# Mutational analysis of a nanobody modelled against a cupin domain

## The starting interface

The starting design was a nanobody (VHH) that lay across strands and loops of its target, a cupin type-2 domain-containing protein from Actinomycetes, using all three complementarity-determining regions (CDRs) and part of its framework. Every structure and every effect on binding reported here came from computation rather than experiment.

Target sequence: MLIAAAGLSLTVLPGTANATPGRGISAVTISDHAIGGTDYVLKEITLAPGGSTGWHYHPGQVTGYVKQGVLSHNDASCDSDGVYHAGQVISEESGPGYVHIGRNLGTTPVVLVVLYQSPVGQPLAVDRPNPGCSFE

Starting nanobody: EVQLVESGGGLVKPGGSLRLSCAASGFLLSSLKNAWFRQAPGKEREFVSAIRKDGSTKYADSVKGRFTISRDNAKNSLYLQMNSLRAEDTAVYYCAAILRIPNIGVKFYWGQGTLVTVSS

In silico complex, binder last:
Amino acid sequence: MLIAAAGLSLTVLPGTANATPGRGISAVTISDHAIGGTDYVLKEITLAPGGSTGWHYHPGQVTGYVKQGVLSHNDASCDSDGVYHAGQVISEESGPGYVHIGRNLGTTPVVLVVLYQSPVGQPLAVDRPNPGCSFE
Amino acid sequence: EVQLVESGGGLVKPGGSLRLSCAASGFLLSSLKNAWFRQAPGKEREFVSAIRKDGSTKYADSVKGRFTISRDNAKNSLYLQMNSLRAEDTAVYYCAAILRIPNIGVKFYWGQGTLVTVSS
């Protein structure tokens, strides 16, 4: 049995806003190297049908592509800012000003291959509360 | 050069009003989605309100009914009318323009911020 619960938010905490953790999400780390103060982490992420990453931002640059399925992507205004099909590239700006969510609105798995370029000592993603959207 | 410059911040008592302005240069605000964000002391930057290219608007739940976003295309300026201000509205307010690059992602252009202090 090897279902990794990686990628689930573990931050739950008193007096803070409700973070929106991922649902139906799993990940496998392909590689993880620290070079010159930057963690280069490559992951394969799977979103089950109806799954989501939860609302979050990244401390570092994130670049990936859709290996399978269709990823729906939204920003803090609740607008779609991308619908990404297999073979398409996704690049996400770093920083807390870009809170976003990836969702699998389809009936088959979404598989992403994602490169994180995060400052050493920082998490790959920081979960955030729902910014006032009717979904999630 | 793309530039956004906020103004209109200041000290105001609870229940008061303040109008923030954001002047854009180097591009037309109406060609992009525009937004206000804020960052309170000790907190991370958070979404306040957006106005889309077509003029439709969105508000965070915490400001609905009190804040109004608007855009003056002739002056290439974005505004935030803030009424019924509360202590928790104290923050640096940032103007943003958001460029969607299809099939790539989004690019944010940020202003420098303007401080709003709501205090007795």

Residues were numbered sequentially along each chain, without an antibody numbering scheme.

Basic side chains of the binder faced an acidic stretch of the target. K33 in CDR1 formed salt bridges with target D75 and D79 and a hydrogen bond with target S77. In CDR2, R52 also paired with target D79, while K58 rested against target S77 and C78 and hydrogen-bonded to the backbone of G132.

In CDR3, R100 bonded to the backbone of target D81, N103 bonded to target Q88, and I104 paired main chain to main chain with target S91. Binder V106 lay against target D81 and Y98, binder K107 formed a salt bridge with target E93, and binder F108 met target Y98. In the framework, F37 and W110 covered target G97, F47 covered target A76 and S77, and E44 engaged target Y57, P96 and R128.

## CDR3 and CDR2 along the acidic surface

Once S31N, I104S and F108H were introduced, the nanobody became a tighter predicted binder than the starting design. Binder H108 kept the phenylalanine's packing against target Y98 and added side-chain and backbone hydrogen bonds to target E93. An imidazole offers both a flat ring and polar nitrogens, which suits a site shared by a tyrosine and a carboxylate. Binder S104 retained the main-chain bond to target S91, and CDR1 position 31 had no lasting contact before or after. The new bonds were a plausible source of the gain, although no mutation was tested alone. This mutant became the incumbent, the best design so far and the parent of subsequent mutants.

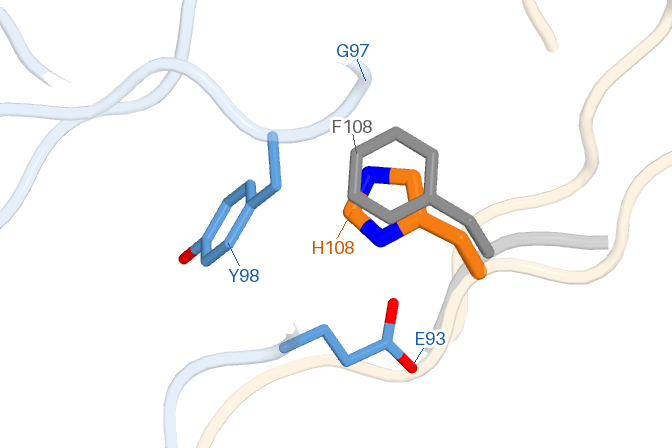
Binder mutation F108H, with the old side chain in gray, the new one in orange, and target E93, G97 and Y98 in blue. The close-ups each come from a single predicted structure, whose polar contacts are dashed; the text counts only contacts that most of the models share.

The predicted effect of K58R was that binding grew neither appreciably stronger nor weaker. In the incumbent, this CDR2 lysine lay against target S77 and bonded to the backbone of target G132. The arginine bonded instead to the backbone of target S77 and lay against both S77 and C78. With the charge conserved, the exchange of partners appeared roughly even, and the mutation was not kept.

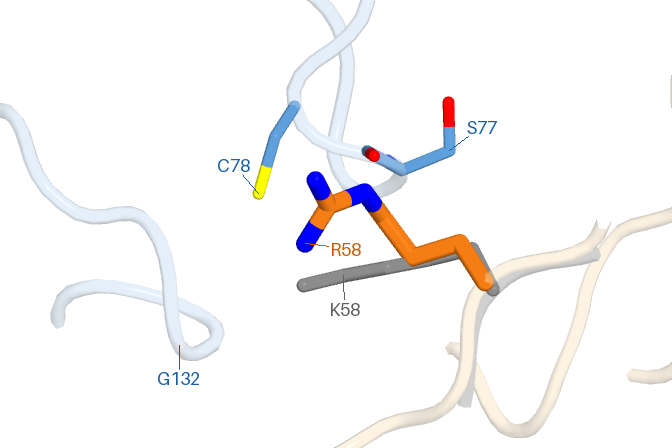
Binder mutation K58R beside target S77, C78 and G132.

In the mutant carrying R52Q, R100G and S104A, computed binding was greatly diminished. No reliable pose emerged, so only the former contacts could be examined. Binder R52 had formed a salt bridge with target D79, binder R100 had rested on target D81, and binder S104 had bonded through its main chain to target S91. Removing both positive charges near these aspartates may have weakened electrostatic attraction, and glycine may have loosened CDR3, but the contributions were not separable. The incumbent was retained.

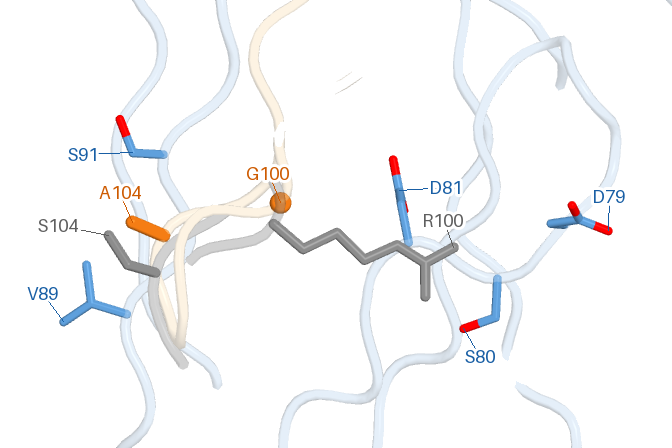
Binder mutations S104A and R100G with target D79, S80, D81, V89 and S91.

Next to the incumbent, the mutant with A50G, K58R, R100K and H108P was predicted to bind far worse, and it was discarded. Its placement on the target was uncertain. Beforehand, binder A50 in CDR2 had only grazed target S77, and binder R100 had lain against target D81; K58R alone had made little difference. Proline at binder position 108 was a reasonable suspect, since it lacks both a backbone NH and the imidazole that had engaged target E93 and Y98. The other mutations could also have contributed.

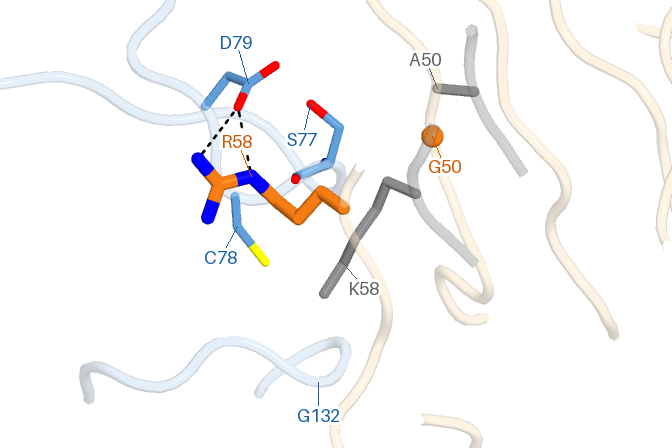
Binder mutations K58R and A50G near target S77, C78, D79 and G132.

## CDR1 and the CDR2 contacts with target S77 to D79

With L28P, the modelled interaction was reinforced. Neither leucine nor proline at this CDR1 position made a persistent contact with the target, so the contacts did not explain the gain. Proline restricts the backbone and might have favored a useful loop conformation. The mutation was carried forward in the new incumbent.

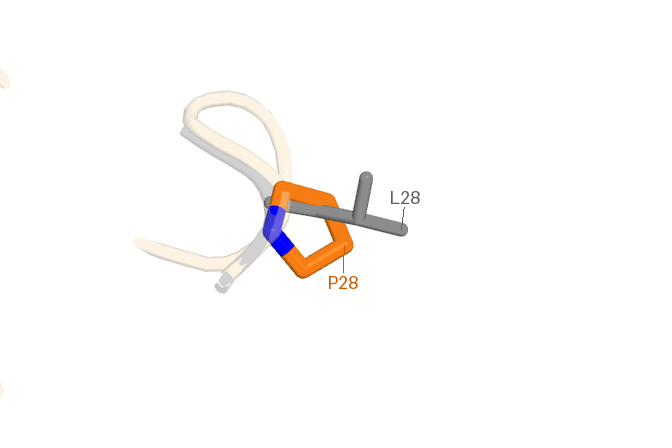
Binder mutation L28P, with no target residue near enough to be drawn.

Once R52S was introduced, the nanobody was predicted to bind about as tightly as the incumbent. The short serine gave up the arginine's salt bridge and packing with target D79 and scarcely reached that residue. Meanwhile, binder K58 lost its packing against target S77 and formed its own salt bridge with D79. A neighboring cation thus seemed able to compensate for the arginine. The incumbent kept R52.

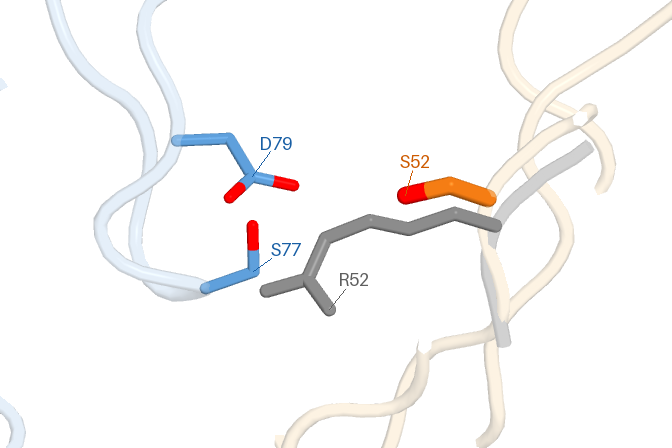
Binder mutation R52S beside target S77 and D79.

The expected effect of K58R, now tested in the presence of P28, was again that binding stayed about the same. This time the arginine preserved the lysine's bond to the backbone of target G132 and its packing on target S77, while adding a bond to the S77 backbone and contact with target C78. The richer set of contacts brought no clear computed advantage, and the incumbent was unchanged.

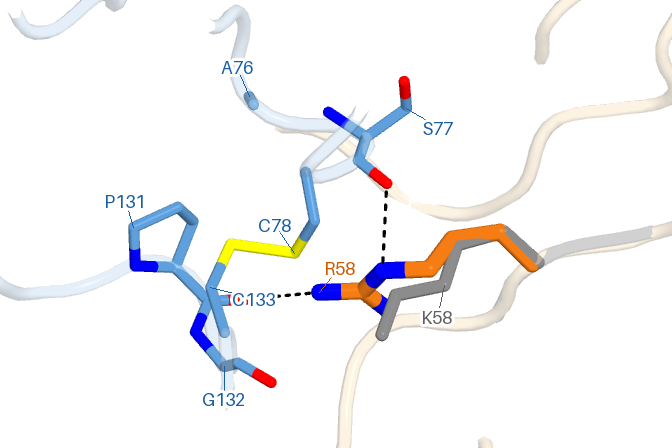
Binder mutation K58R among target A76, S77, C78, P131, G132 and C133.

## The aspartate cluster and the target strand at V89 to S91

In the mutant combining K33F, R52Y, G105Y and H108T, predicted binding was sharply diminished, and the complex could not be modelled with confidence. Aromatic rings replaced the binder cations that had paired with target D75 and D79. In CDR3, a bulky tyrosine replaced a glycine that had just brushed target Y84 and S91, and threonine removed the ring that had met target E93 and Y98. Lost charge pairing, crowding and lost packing were all possible causes. None of these mutations was kept.

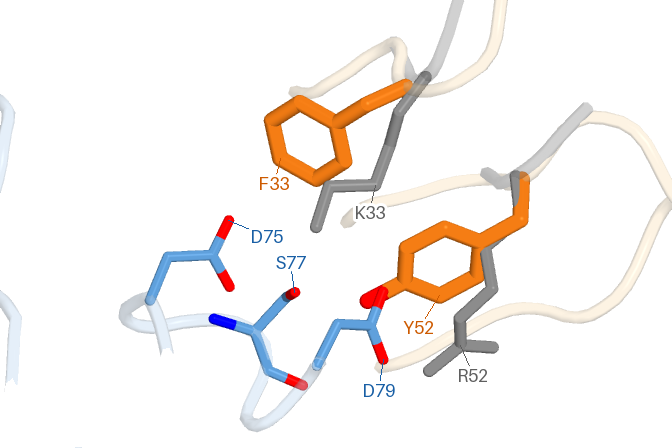
Binder mutations R52Y and K33F, with the mutant laid onto the earlier design's pose beside target D75, S77 and D79.

Compared with the incumbent, the mutant with K33H, N103D and V106Q bound far worse in the prediction and was set aside. It too lacked a dependable pose. Histidine is shorter than lysine and mostly neutral, so it was probably a poor partner for target D75 and D79. Binder N103, which had bonded to target Q88, became an anion facing a generally acidic surface. Binder V106, which had fitted against target D81 and Y98, became longer and more polar. Any of these changes could have mattered.

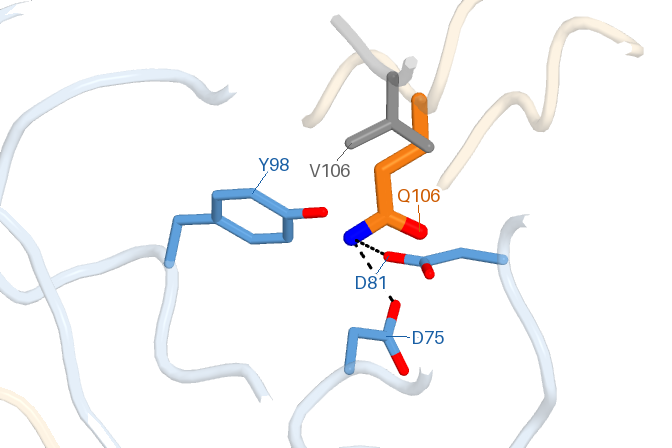
Binder mutation V106Q with target D75, D81 and Y98.

Owing to K58R, L99A, P102G and S104Y together, the predicted interaction was reinforced. Binder Y104 kept the main-chain bond to target S91 and added packing against V89 and S91, as a broad ring can do on the face of a strand. Binder R58 bonded to the backbone of target S77 in place of G132 and lay against S77 and C78. CDR3 positions 99 and 102 made no stable target contact in either form, though they could have influenced the loop's shape.

Elsewhere, binder R100 and V106 lost their packing on target D81, and binder N103 lost its bond to target Q88. The tyrosine's packing may have outweighed these losses, but its contribution was not isolated. All four mutations passed into the new incumbent.

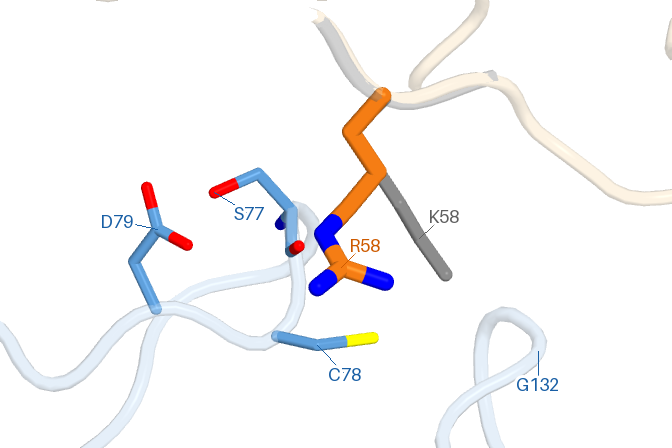
Binder mutation K58R with target S77, C78, D79 and G132.

## CDR contacts and the neighboring framework

Once R52Y was introduced, the nanobody became a much weaker predicted binder. The tyrosine still lay against target D79 and hydrogen-bonded to it, but the salt bridge was gone. Binder K33 also lost its salt bridge with target D75, and framework E44 lost its hydrogen bond and packing with target Y57. New packing appeared between binder F37 and target A76 and S77, and between binder E44 and target R128.

Because serine had been tolerated here in an earlier background, charge loss alone was an unconvincing explanation. The rigid ring more probably shifted the binder and disturbed contacts elsewhere. R52 was retained.

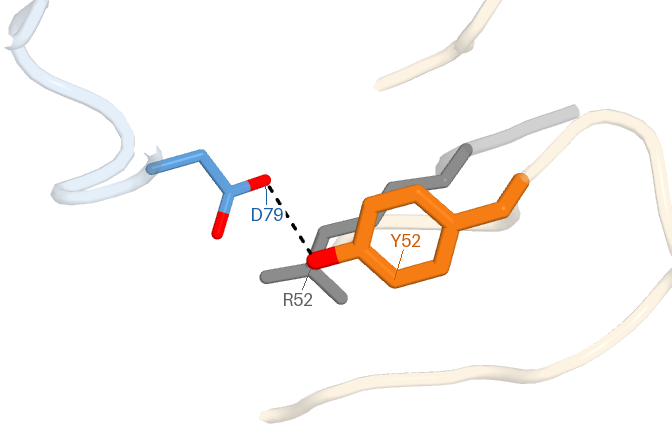
Binder mutation R52Y beside target D79.

The computed effect of K33Y, R58I, Y104S and K107R was that binding became far weaker, with no trustworthy pose. The mutations removed the binder's charge between target D75 and D79, its side-chain donor to the backbone of target S77, and its ring against target V89 and S91. Only K107R conserved the chemistry of the original contact, a salt bridge with target E93. The loss could not be assigned to one site, and the incumbent stood.

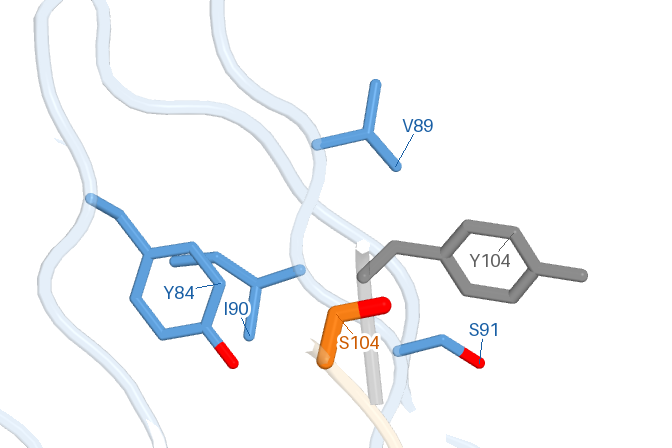
Binder mutation Y104S with target Y84, V89, I90 and S91.

In the mutant bearing P28L, N103D, Y104G and H108Y, modelled binding was greatly diminished. Binder G104 lost both the packing and the main-chain bond at the target strand, only skimming Y84, V89 and S91. Binder Y108 still met target Y98 but hydrogen-bonded to target D75 instead of E93. Binder position 103 remained marginal to the interface, and P28L reversed an earlier favorable mutation away from it.

The framework contacts changed as well: binder E44 left target Y57 and P96 and packed against R128, while binder F37 gained contact with target A76. This pattern suggested that the nanobody had settled differently on the target. The mutant was not adopted.

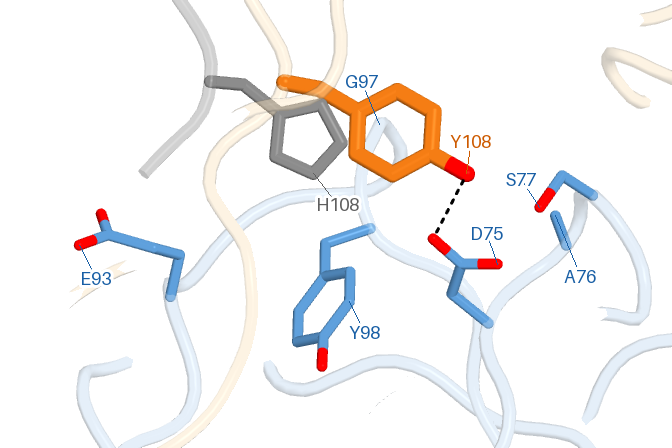
Binder mutation H108Y among target D75, A76, S77, E93, G97 and Y98.

## Basic residues facing target D75 to D81

Relative to the incumbent, the mutant with K33D, R100Q, N103S and Y104F was expected to bind far worse and was rejected. No convincing complex was obtained. Binder R100 had bonded to the backbone of target D81, binder N103 had made only glancing contact with target Y84 and V89, and phenylalanine preserved the ring at binder position 104. K33D was chemically the most drastic mutation, placing a carboxylate where lysine had bridged target D75 and D79, although this mutant alone could not establish its role.

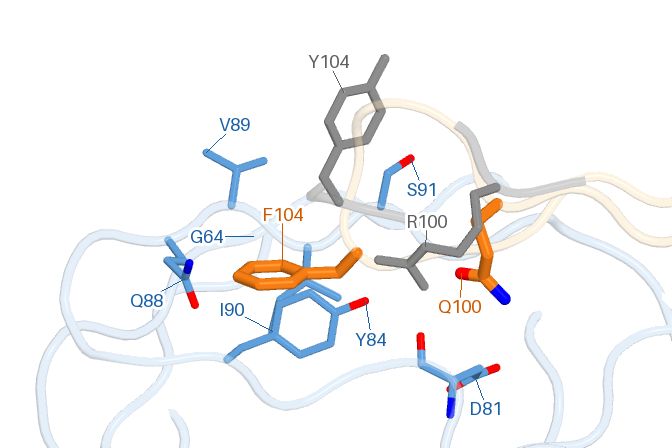
Binder mutations Y104F and R100Q, with the mutant laid onto the earlier design's pose near target G64, D81, Y84, Q88, V89, I90 and S91.

Due to K33D alone, the predicted interaction was severely undermined, and the binder could not be placed reliably. Aspartate could not reproduce the lysine's salt bridges with target D75 and D79 and would probably repel both; the hydrogen bond to target S77 was also at risk. This mutation was sufficient for a large loss like that of the preceding mutant, though it did not show that the accompanying mutations were harmless. K33 was retained.

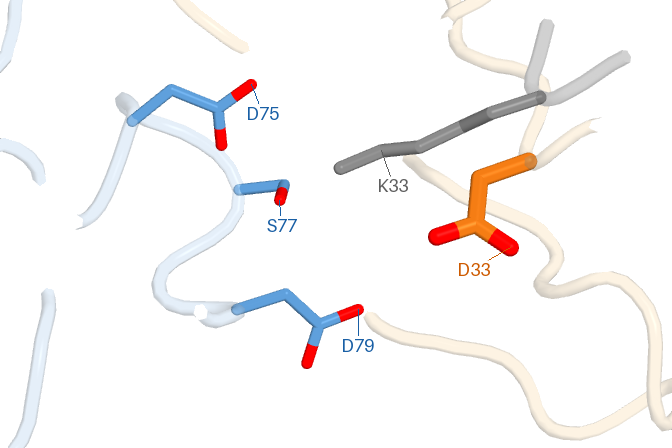
Binder mutation K33D with target D75, S77 and D79.

Once R52K, R58F, Y104M and H108K were introduced, the nanobody became a far weaker binder by prediction, and its pose was unresolved. Lysine conserved the charge facing target D79, but phenylalanine had no side-chain donor for the backbone of target S77. Flexible chains also replaced the CDR3 rings that had rested on target V89, S91 and Y98. Net charge was essentially unchanged, suggesting that side-chain shape and placement mattered beyond overall attraction. The incumbent was kept.

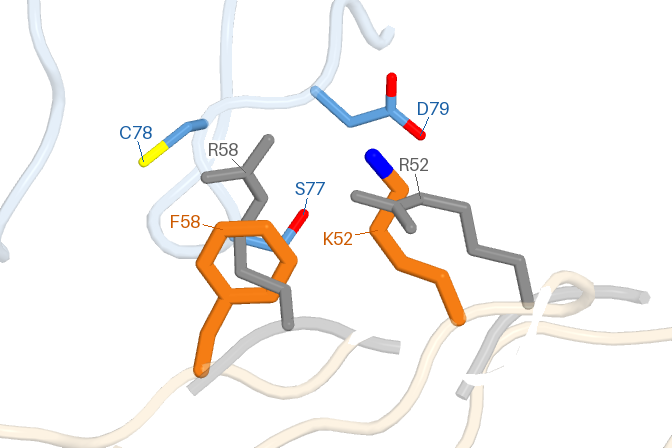
Binder mutations R58F and R52K beside target S77, C78 and D79.

## The interface as a whole

The best design was the incumbent established by K58R, L99A, P102G and S104Y. It differed from the start by L28P, S31N, K58R, L99A, P102G, I104Y and F108H. It was predicted to bind far better than the starting design, and its interface was modelled with confidence.

Final nanobody: EVQLVESGGGLVKPGGSLRLSCAASGFPLSNLKNAWFRQAPGKEREFVSAIRKDGSTRYADSVKGRFTISRDNAKNSLYLQMNSLRAEDTAVYYCAAIARIGNYGVKHYWGQGTLVTVSS

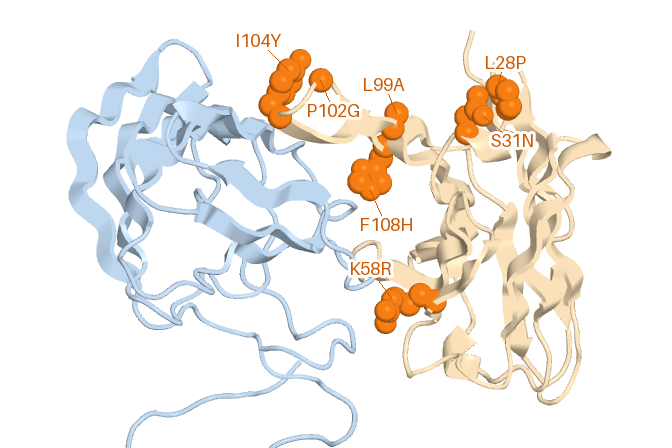
The whole final complex, with the target in pale blue, the binder in pale orange, and side chains that differ from the start as orange spheres.

The predictions favored well-placed cations against the target's acidic surface, most clearly lysine at binder position 33, between target D75 and D79. Arginine at binder position 52 paired with target D79, although serine was tolerated when K58 took over that pairing. Lysine and arginine served about equally at binder position 58, and proline was preferred to leucine at position 28 despite making no steady contact.

In CDR3, the favored combinations placed tyrosine at 104 against target V89 and S91, with the main-chain bond intact, and histidine at 108 against target E93 and Y98. Neither preference was tested in isolation. Binder R100 and K107 supplied further polar contacts, and V106 supplied nonpolar packing. Framework E44, F47 and W110 completed the interface but were never varied.

The predictions argued most directly against an acidic residue at binder position 33 and a bulky tyrosine at 52. Every combination that replaced K33, H108 or Y104 also fared much worse, so these residues were best preserved together.